# A nanobody against a polymerase beta nucleotidyltransferase domain protein

## The starting interface

The starting design is a nanobody (VHH) modelled against a polymerase beta nucleotidyltransferase domain-containing protein from Gammaproteobacteria. The target sequence may represent a single domain.

Target: MDCGLNERVIRQIQQVMAENPEIGKAILYGSRAKGNYRNGSDIDLTLIADNEASLILDSIYQLDEQLDALFLPYSFDLSILSEIDNSNLVQHIQRVGVVFYQKISKNSVEIS

Starting nanobody: EVQLVESGGGLVQAGGSLRLSCVASGIGASLRYAAWYRQPPGNERDWVATILGSITQYADSVKGRFTVSRDNAKNTLYLQMNSLEPEDTATYYCWDFRRMIWGQGTLVTVSS

A model of the two together, with the target as the first chain:
């Protein structure tokens, strides 16, 4: 994935997400997913709740604060996939989205 | 390994109804965040409907005629298609946002 972020930065962000057990997956979209990013481009991420967990607005605020604490030279645009009511954005995410983070589950064969 | 299998396609007269199913096979499958697309003969794959937990979204061309729903116990996504028109003729595909995979498709033919 050529998103304009080095592997260390990617791993730092993923580690912060792993500290939030309610996050099951994060999908990168926008210019960094398409590869037409610029230096100032946001990191556009939409979140999918872990199986049976809930993501709420406070989950986004907490994640944003945790990411800010990394002191990275990037801005994040965070959303919850299940709360996006803009169908064009959801179609864009389907078309260009790539997995940025996936929670590692001890029971990866779980049936909900 | 999760796979998606669509079914319920067939030949139907204009004005008729069909219900499509998409079953996520394999352990750990879930269709809580999913979509229906269709590919008319000789054309690109077009968005039809999306379900994101409790939110449903529909393309203008199908709104009021199609209903997307999900049976959590069976890990099955449905598309109820009423008042079918010849323009609805297409191969219908389901998309799973969690796994970011397509199904194999089911053909719907609407005759005038």
């Amino acid at each position: 994935m050529d998103c304009g972020l080095n592997e260390r930065v990617i791993r730092q962000i993923q580690q912060v997400m792993a500290e939030n057990p309610e996050i099951g997956k994060a999908i990168l979209y926008g210019s960094r997913a398409k590869g037409n990013y610029r230096n100032g481009s946001d990191i556009d991420l939409t979140l999918i709740a872990d199986n049976e967990a809930s993501l709420i607005l406070d989950s986004i605020y907490q994640l944003d604060e945790q990411l800010d604490a990394l002191f990275l030279p990037y801005s994040f645009d965070l959303s919850i996939l299940s709360e996006i009511d803009n169908s064009n954005l959801v179609q864009h995410i389907q078309r260009v989205g790539v997995v940025f983070y996936q929670k590692i589950s001890k029971n990866s064969v779980e049936i909900s | 390994e999760v796979q998606l299998v669509e079914s319920g396609g067939g030949l139907v007269q204009a004005g008729g109804s069909l219900r499509l199913s998409c079953v996520a096979s394999g352990i750990g499958a879930s269709l809580r965040y999913a979509a229906w697309y269709r590919q008319p003969p000789g054309n690109e794959r077009d968005w039809v409907a999306t379900i994101l937990g409790s939110i449903t979204q529909y393309a203008d061309s199908v709104k009021g005629r199609f209903t997307v729903s999900r049976d959590n116990a069976k890990n099955t996504l449905y598309l109820q298609m009423n008042s079918l028109e010849p323009e609805d003729t297409a191969t219908y595909y389901c998309w799973d946002f969690r796994r970011m995979i397509w199904g194999q498709g089911t053909l719907v033919t609407v005759s005038s």

Residues are numbered sequentially along each chain, without an antibody numbering scheme. All structures and effects on binding are computed, and none has been confirmed by experiment.

The nanobody covers a helical face of the target and the strands beside it. From CDR2, L52, I55 and Q57 meet the target between L81 and V90. From CDR3, F97 rests on the helical face, while R98 and M100 reach the strands, as does Y33 from CDR1. Framework residues also take part: W47 lies against target S87 and Q91, and Y37 and W102 join CDR3's W95 around target Q94.

Each step makes one substitution in the current lead, the best design so far, and is compared with it.

## CDR3 and CDR1 at the strands

Step 1 is R98K. The CDR3 arginine packs against target I48 and hydrogen-bonds to the backbone of target A49, while its own backbone bonds to target K25. Predicted binding is essentially unchanged, so arginine stays. Lysine keeps the K25 bond and trades the other contacts for a hydrogen bond to target N51, apparently an even exchange between long, positive side chains.

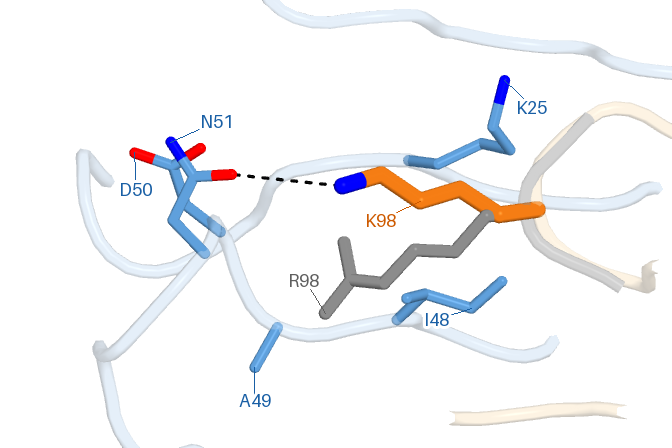
R98K beside target K25, I48, A49 and N51, with the old side chain in gray, the new one in orange and target residues in blue. These views use one predicted model apiece and draw its polar contacts as dashes; the text follows the consensus of the predictions, so the two can differ.

Step 2, Y33R, replaces the CDR1 tyrosine that lies against target I48 and S82. The variant is predicted to bind far worse. It has no reliable pose, so its contacts cannot be read, though a long, positive side chain may be hard to accommodate here.

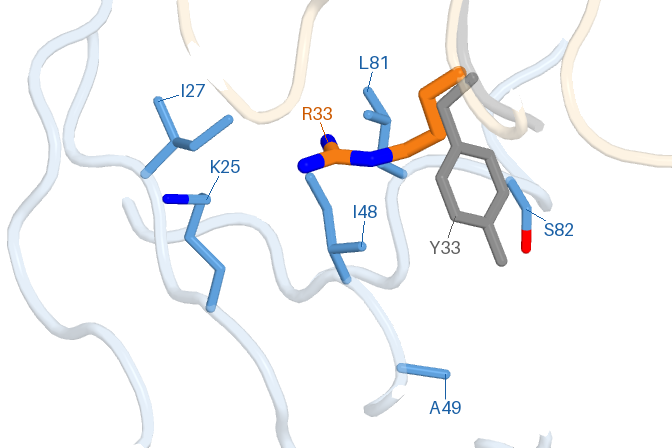
Y33R laid onto the earlier design's pose, with target K25, I48, L81 and S82.

In step 3, Y33W puts a larger aromatic ring in place of the same tyrosine, next to target I48 and S82. The predicted effect is strongly negative. Again the placement is uncertain, and crowding by the indole is only a possible cause.

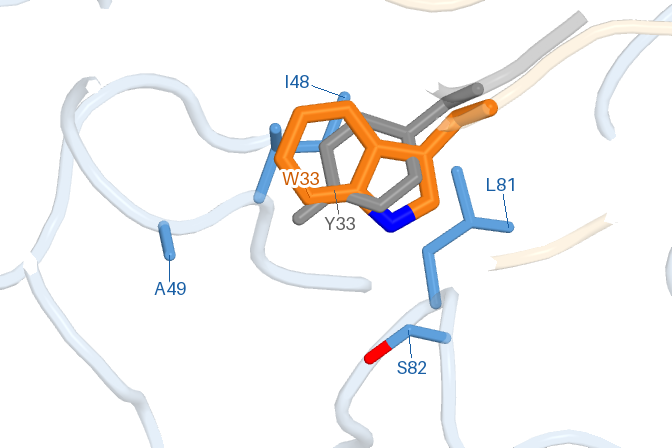
Y33W with target I48, A49, L81 and S82.

## CDR2 and CDR3 on the helical face

Step 4, Q57N, shortens a CDR2 glutamine that hydrogen-bonds to the backbone of target I84 and packs on target S87. It is predicted to impair binding. Asparagine only grazes target D85. With one methylene fewer, its amide probably falls short of the backbone that glutamine reaches.

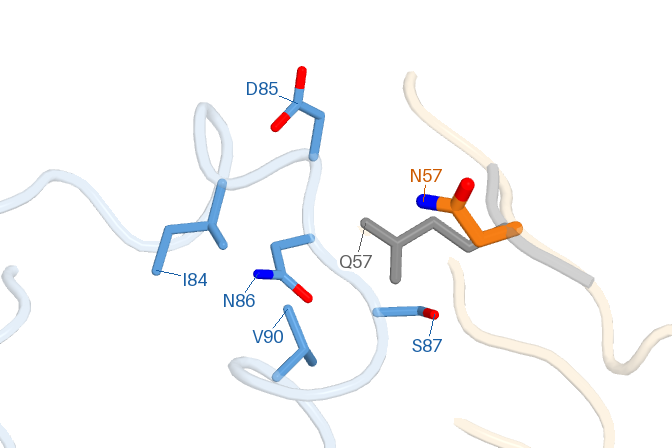
Q57N with target I84, D85, N86 and S87.

Step 5 makes T50P in CDR2, where threonine has only a glancing contact with target V90. The nanobody is predicted to bind much worse, and no dependable pose emerges. So small a contact hardly explains the loss. Proline restricts the backbone and removes an amide hydrogen, so it may disturb the structure supporting CDR2.

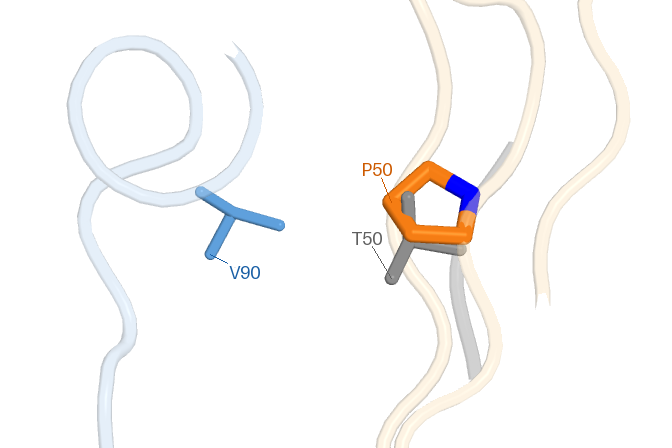
T50P beside target V90.

Step 6 is F97S, at the CDR3 phenylalanine that sits against target L81, V90 and Q94. The predicted effect is large and negative. The complex cannot be modelled with confidence, but a small polar side chain would likely leave the hydrophobic patch at L81 and V90 poorly covered.

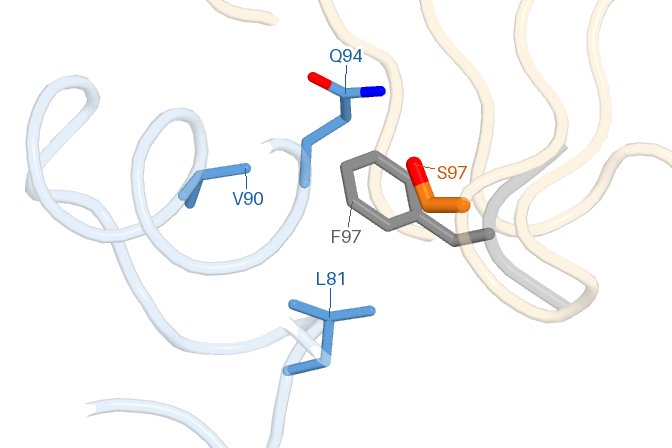
F97S laid onto the earlier design's pose, with target L81, V90 and Q94.

## Either side of target S82

Step 7, Y33T, exchanges the tyrosine touching target I48 and S82 for a small, beta-branched residue. It is predicted to impair binding severely. With no trustworthy pose, the cause stays open, though excess bulk cannot account for this result.

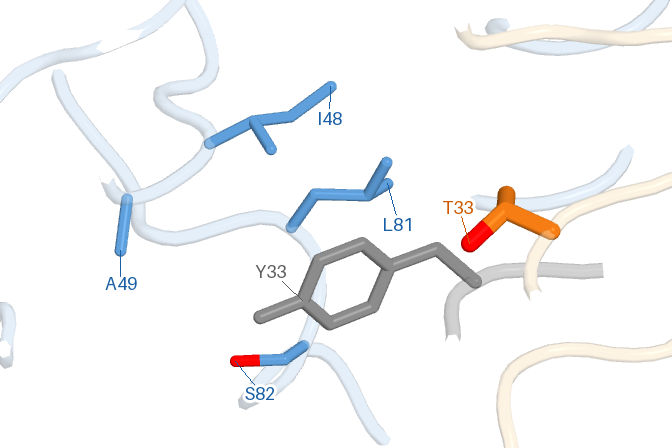
Y33T with target I48, A49, L81 and S82.

Step 8 is I55K, at a CDR2 isoleucine that packs against target E83. The variant is predicted to bind better and becomes the current lead. Lysine forms salt bridges with target E83 and D85, and binder Q57 gains a hydrogen bond to the D85 backbone. The likely benefit is charge complementarity, since these carboxylates previously faced a side chain that could not pair with them.

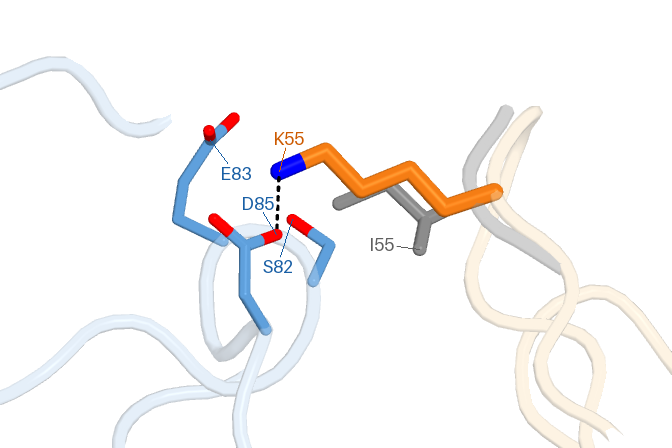
I55K with target S82, E83 and D85.

Step 9 makes Y33D, again replacing the ring that contacts target I48 and S82. The predicted effect is positive, and D33 is carried forward with K55. Aspartate only brushes I48, and a hydrogen bond from binder R98 to target N51 is lost, so the contacts do not explain the gain. Negative charge distinguishes it from arginine, tryptophan and threonine and may matter, although those were tested before K55 was present.

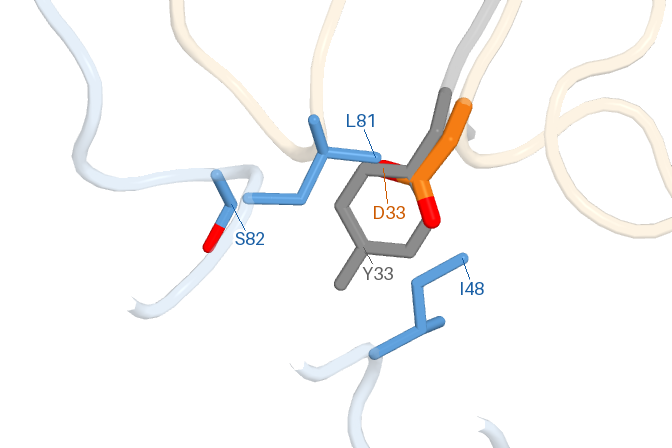
Y33D with target I48, L81 and S82.

## CDR2 at target L81 and V90

Step 10, L52A, trims the CDR2 leucine that packs against target L81, S82 and V90. The design is predicted to bind far worse. Alanine keeps only a marginal contact with S82, and the nanobody shifts. Binder Y37 leaves target Q94 for S87, W47 moves from S87 to D85, and R45 gains a backbone hydrogen bond to S87. This suggests that leucine helps set the position of the whole binder.

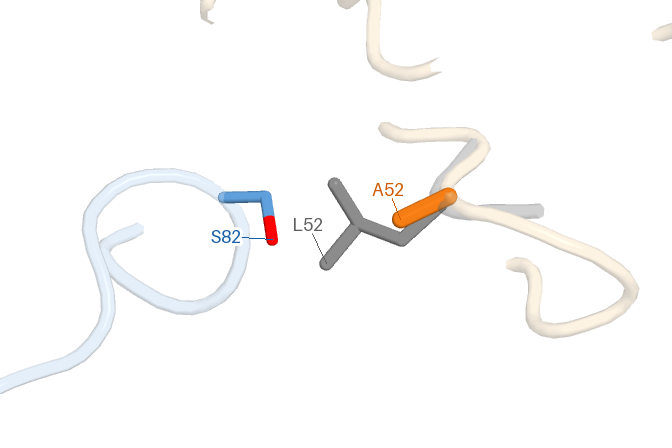
L52A near target S82, with the old binder laid onto the new pose.

Step 11, L52I, puts an isomer in place of that leucine against target L81, S82 and V90. It is predicted to impair binding sharply. Isoleucine still meets L81 and S82 but misses V90. Size and hydrophobicity are nearly the same, so shape is the probable cause: isoleucine branches closer to the backbone.

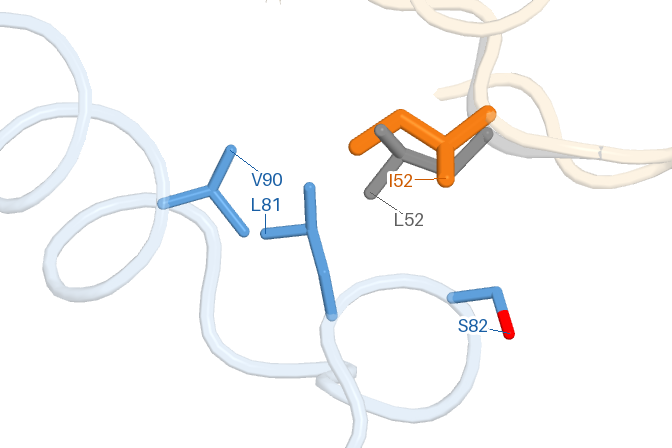
L52I with target L81, S82 and V90.

## CDR3 beside target K25

Step 12 is R99K, at a CDR3 arginine that only skims target K25. The predicted effect is neutral, and the current lead stands. Lysine makes no lasting contact with the target, consistent with a position at the margin of the interface.

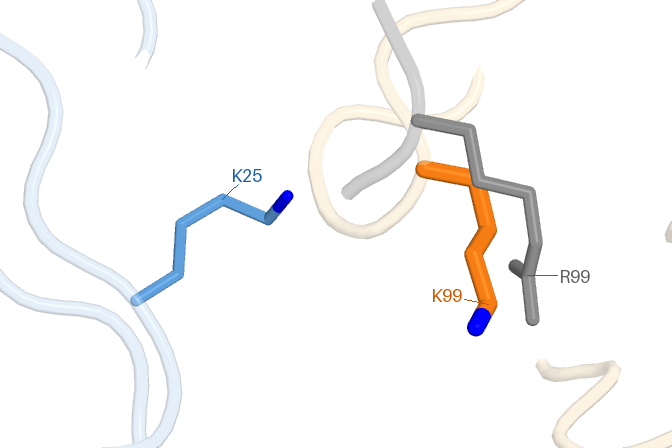
R99K near target K25.

Step 13, R98Y, returns to the arginine that contacts target I48 and the A49 backbone and bonds through its own backbone to target K25. It is predicted to improve binding, and Y98 joins D33 and K55 in the current lead. Tyrosine keeps the K25 bond, packs against target G24, K25 and I48, and hydrogen-bonds to the G24 backbone. Glycine leaves room for a flat ring, which probably covers this surface better than flexible arginine or lysine.

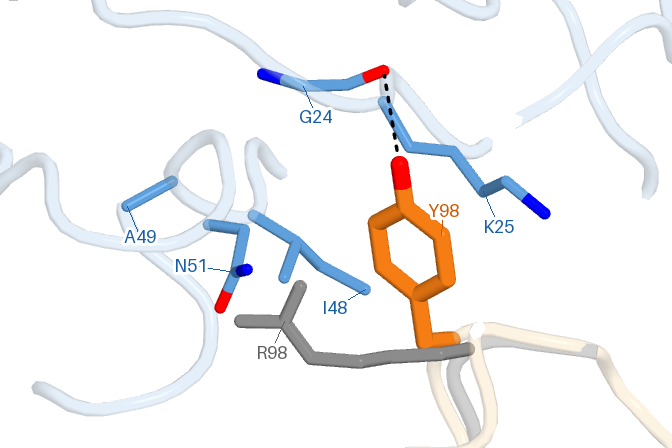
R98Y with target G24, K25, I48 and A49.

## Across the L81 to V90 segment and the strands

Step 14 repeats Q57N, now that the glutamine bonds to the backbones of target I84 and D85 and packs on S87. This time predicted binding stays about level, and glutamine is retained. Asparagine merely brushes S87, so the contacts do not explain why the penalty of step 4 has gone. The substitutions adopted since may together reduce the dependence on this position.

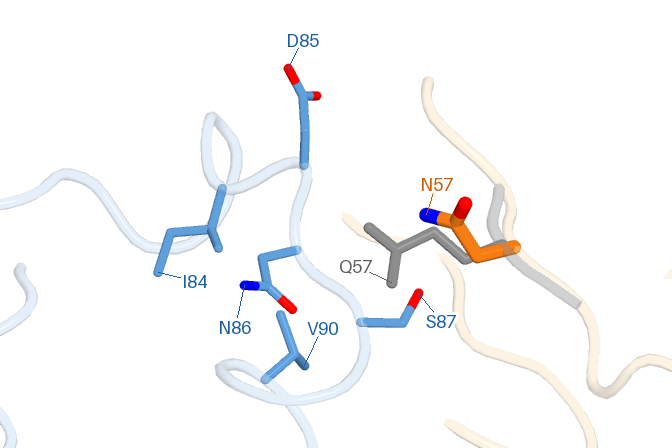
Q57N with target I84, D85, S87 and V90.

Step 15 is L52V, shortening the leucine that spans target L81, S82 and V90. The predicted effect is heavily negative. Like isoleucine, valine retains L81 and S82 but loses V90, and binder Q57 also loses its bond to the target I84 backbone. Reach toward V90 again appears to matter.

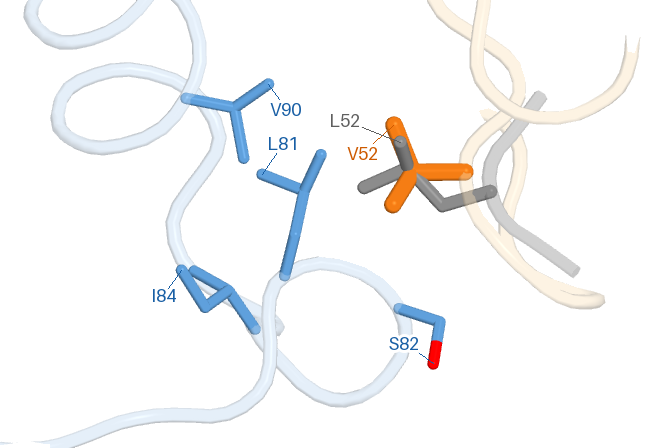
L52V with target L81, S82, I84 and V90.

Step 16, K55R, replaces the lysine paired with target E83 and D85. The variant is predicted to bind about equally well, so lysine remains. Arginine keeps the D85 salt bridge and hydrogen-bonds to the backbones of target S82 and E83. Either long, positive side chain seems to suit this acidic edge.

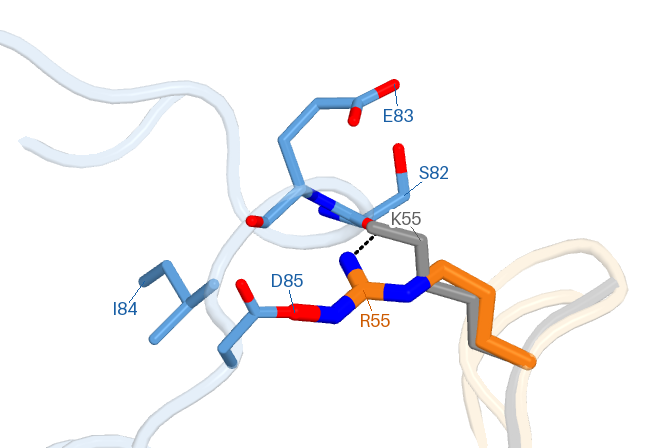
K55R with target S82, E83, I84 and D85.

Step 17 makes F97P, removing the aromatic ring from target L81, V90 and Q94. The nanobody is predicted to bind much worse. Proline holds only L81, and the pose moves: binder Y37, W47 and L52 lose their packing on target Q94, Q91 and L81, respectively. Taken with the serine result, this suggests that the site needs a large hydrophobic side chain. Proline may also distort CDR3.

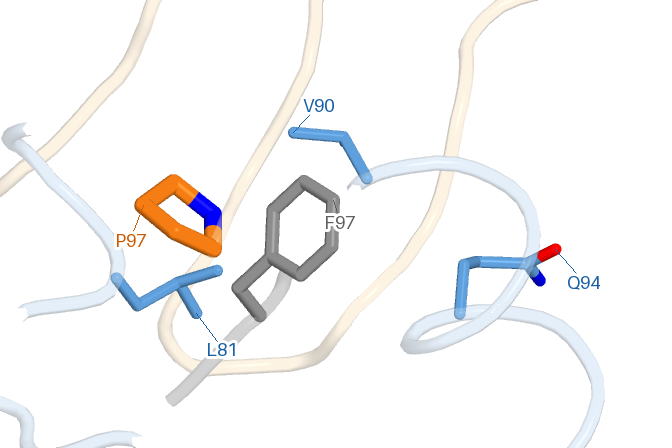
F97P with target L81, V90 and Q94.

Step 18 is Y98D, at the tyrosine that covers target G24, K25 and I48. It is predicted to impair binding greatly. Aspartate keeps the backbone bond and packing at K25 but loses G24 and I48, and forms no salt bridge with the lysine. Every residue tried here makes that backbone bond, so the differences probably come from the side chains, with a short acid fitting worst.

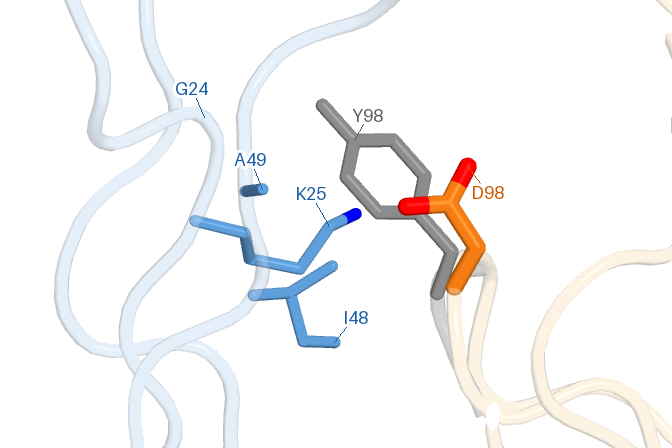
Y98D with target G24, K25, I48 and A49.

Step 19, L52Q, puts a polar amide where leucine meets target L81, S82 and V90. The variant is predicted to bind worse, though less drastically than with alanine, isoleucine or valine. Glutamine packs on S82 and V90 and hydrogen-bonds to the backbones of target L81 and I84, while binder Q57 loses its bonds to target I84 and D85. Reaching V90 may soften the loss, but the new polar contacts apparently do not repay the lost bonds and hydrophobic packing.

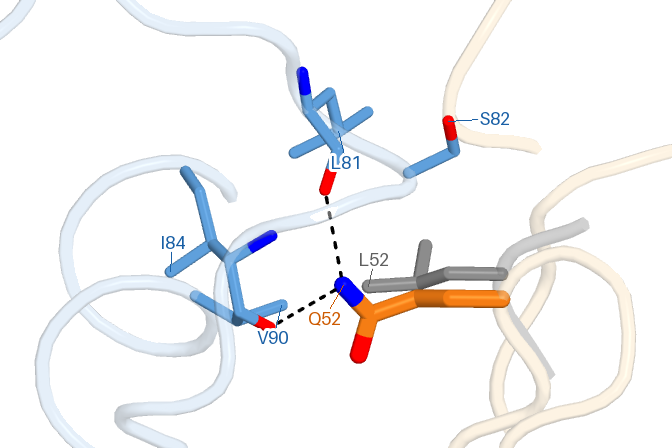
L52Q with target L81, S82, I84 and V90.

## The assembled interface

The best design overall is the lead from step 13, carrying Y33D+I55K+R98Y. It is predicted to bind far better than the start, and its interface is modelled with confidence. In this complex binder D33 packs against target L81, and binder R32 hydrogen-bonds to the backbone of target A49.

Final nanobody: EVQLVESGGGLVQAGGSLRLSCVASGIGASLRDAAWYRQPPGNERDWVATILGSKTQYADSVKGRFTVSRDNAKNTLYLQMNSLEPEDTATYYCWDFYRMIWGQGTLVTVSS

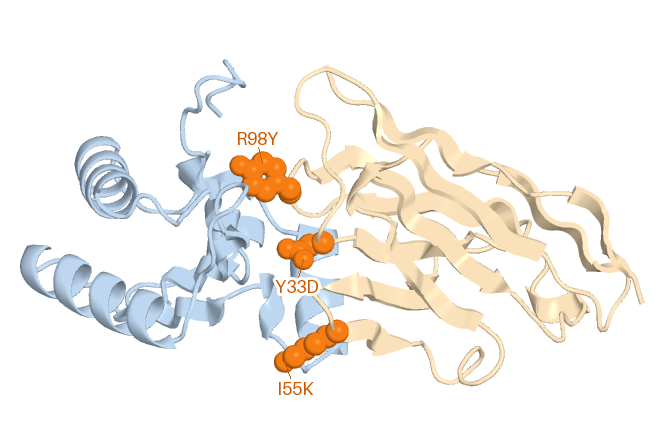
The whole final complex, with the target in pale blue, the binder in pale orange and the side chains changed by Y33D+I55K+R98Y as orange spheres.

## What the target wants

The predictions favor a closely fitted hydrophobic core over target L81 and V90, supplied by leucine at binder position 52 and phenylalanine at 97. Binder Y37, W47, W95 and W102 extend that surface along target S87, Q91 and Q94, although their contributions are untested.

Around the core, they favor lysine or arginine at binder position 55, facing target E83 and D85, and tyrosine at 98, lying over target G24, K25 and I48. Aspartate is preferred at 33, for reasons that remain unclear. Glutamine is the safer choice at 57, where it reaches the target backbone, though its predicted advantage depends on the rest of the design. Position 99 accepts arginine or lysine.

On the binder, the predictions argue against small or beta-branched residues at 52 and, less strongly, glutamine there. They also disfavor serine or proline at 97, proline at 50, aspartate at 98, and arginine, tryptophan or threonine at 33.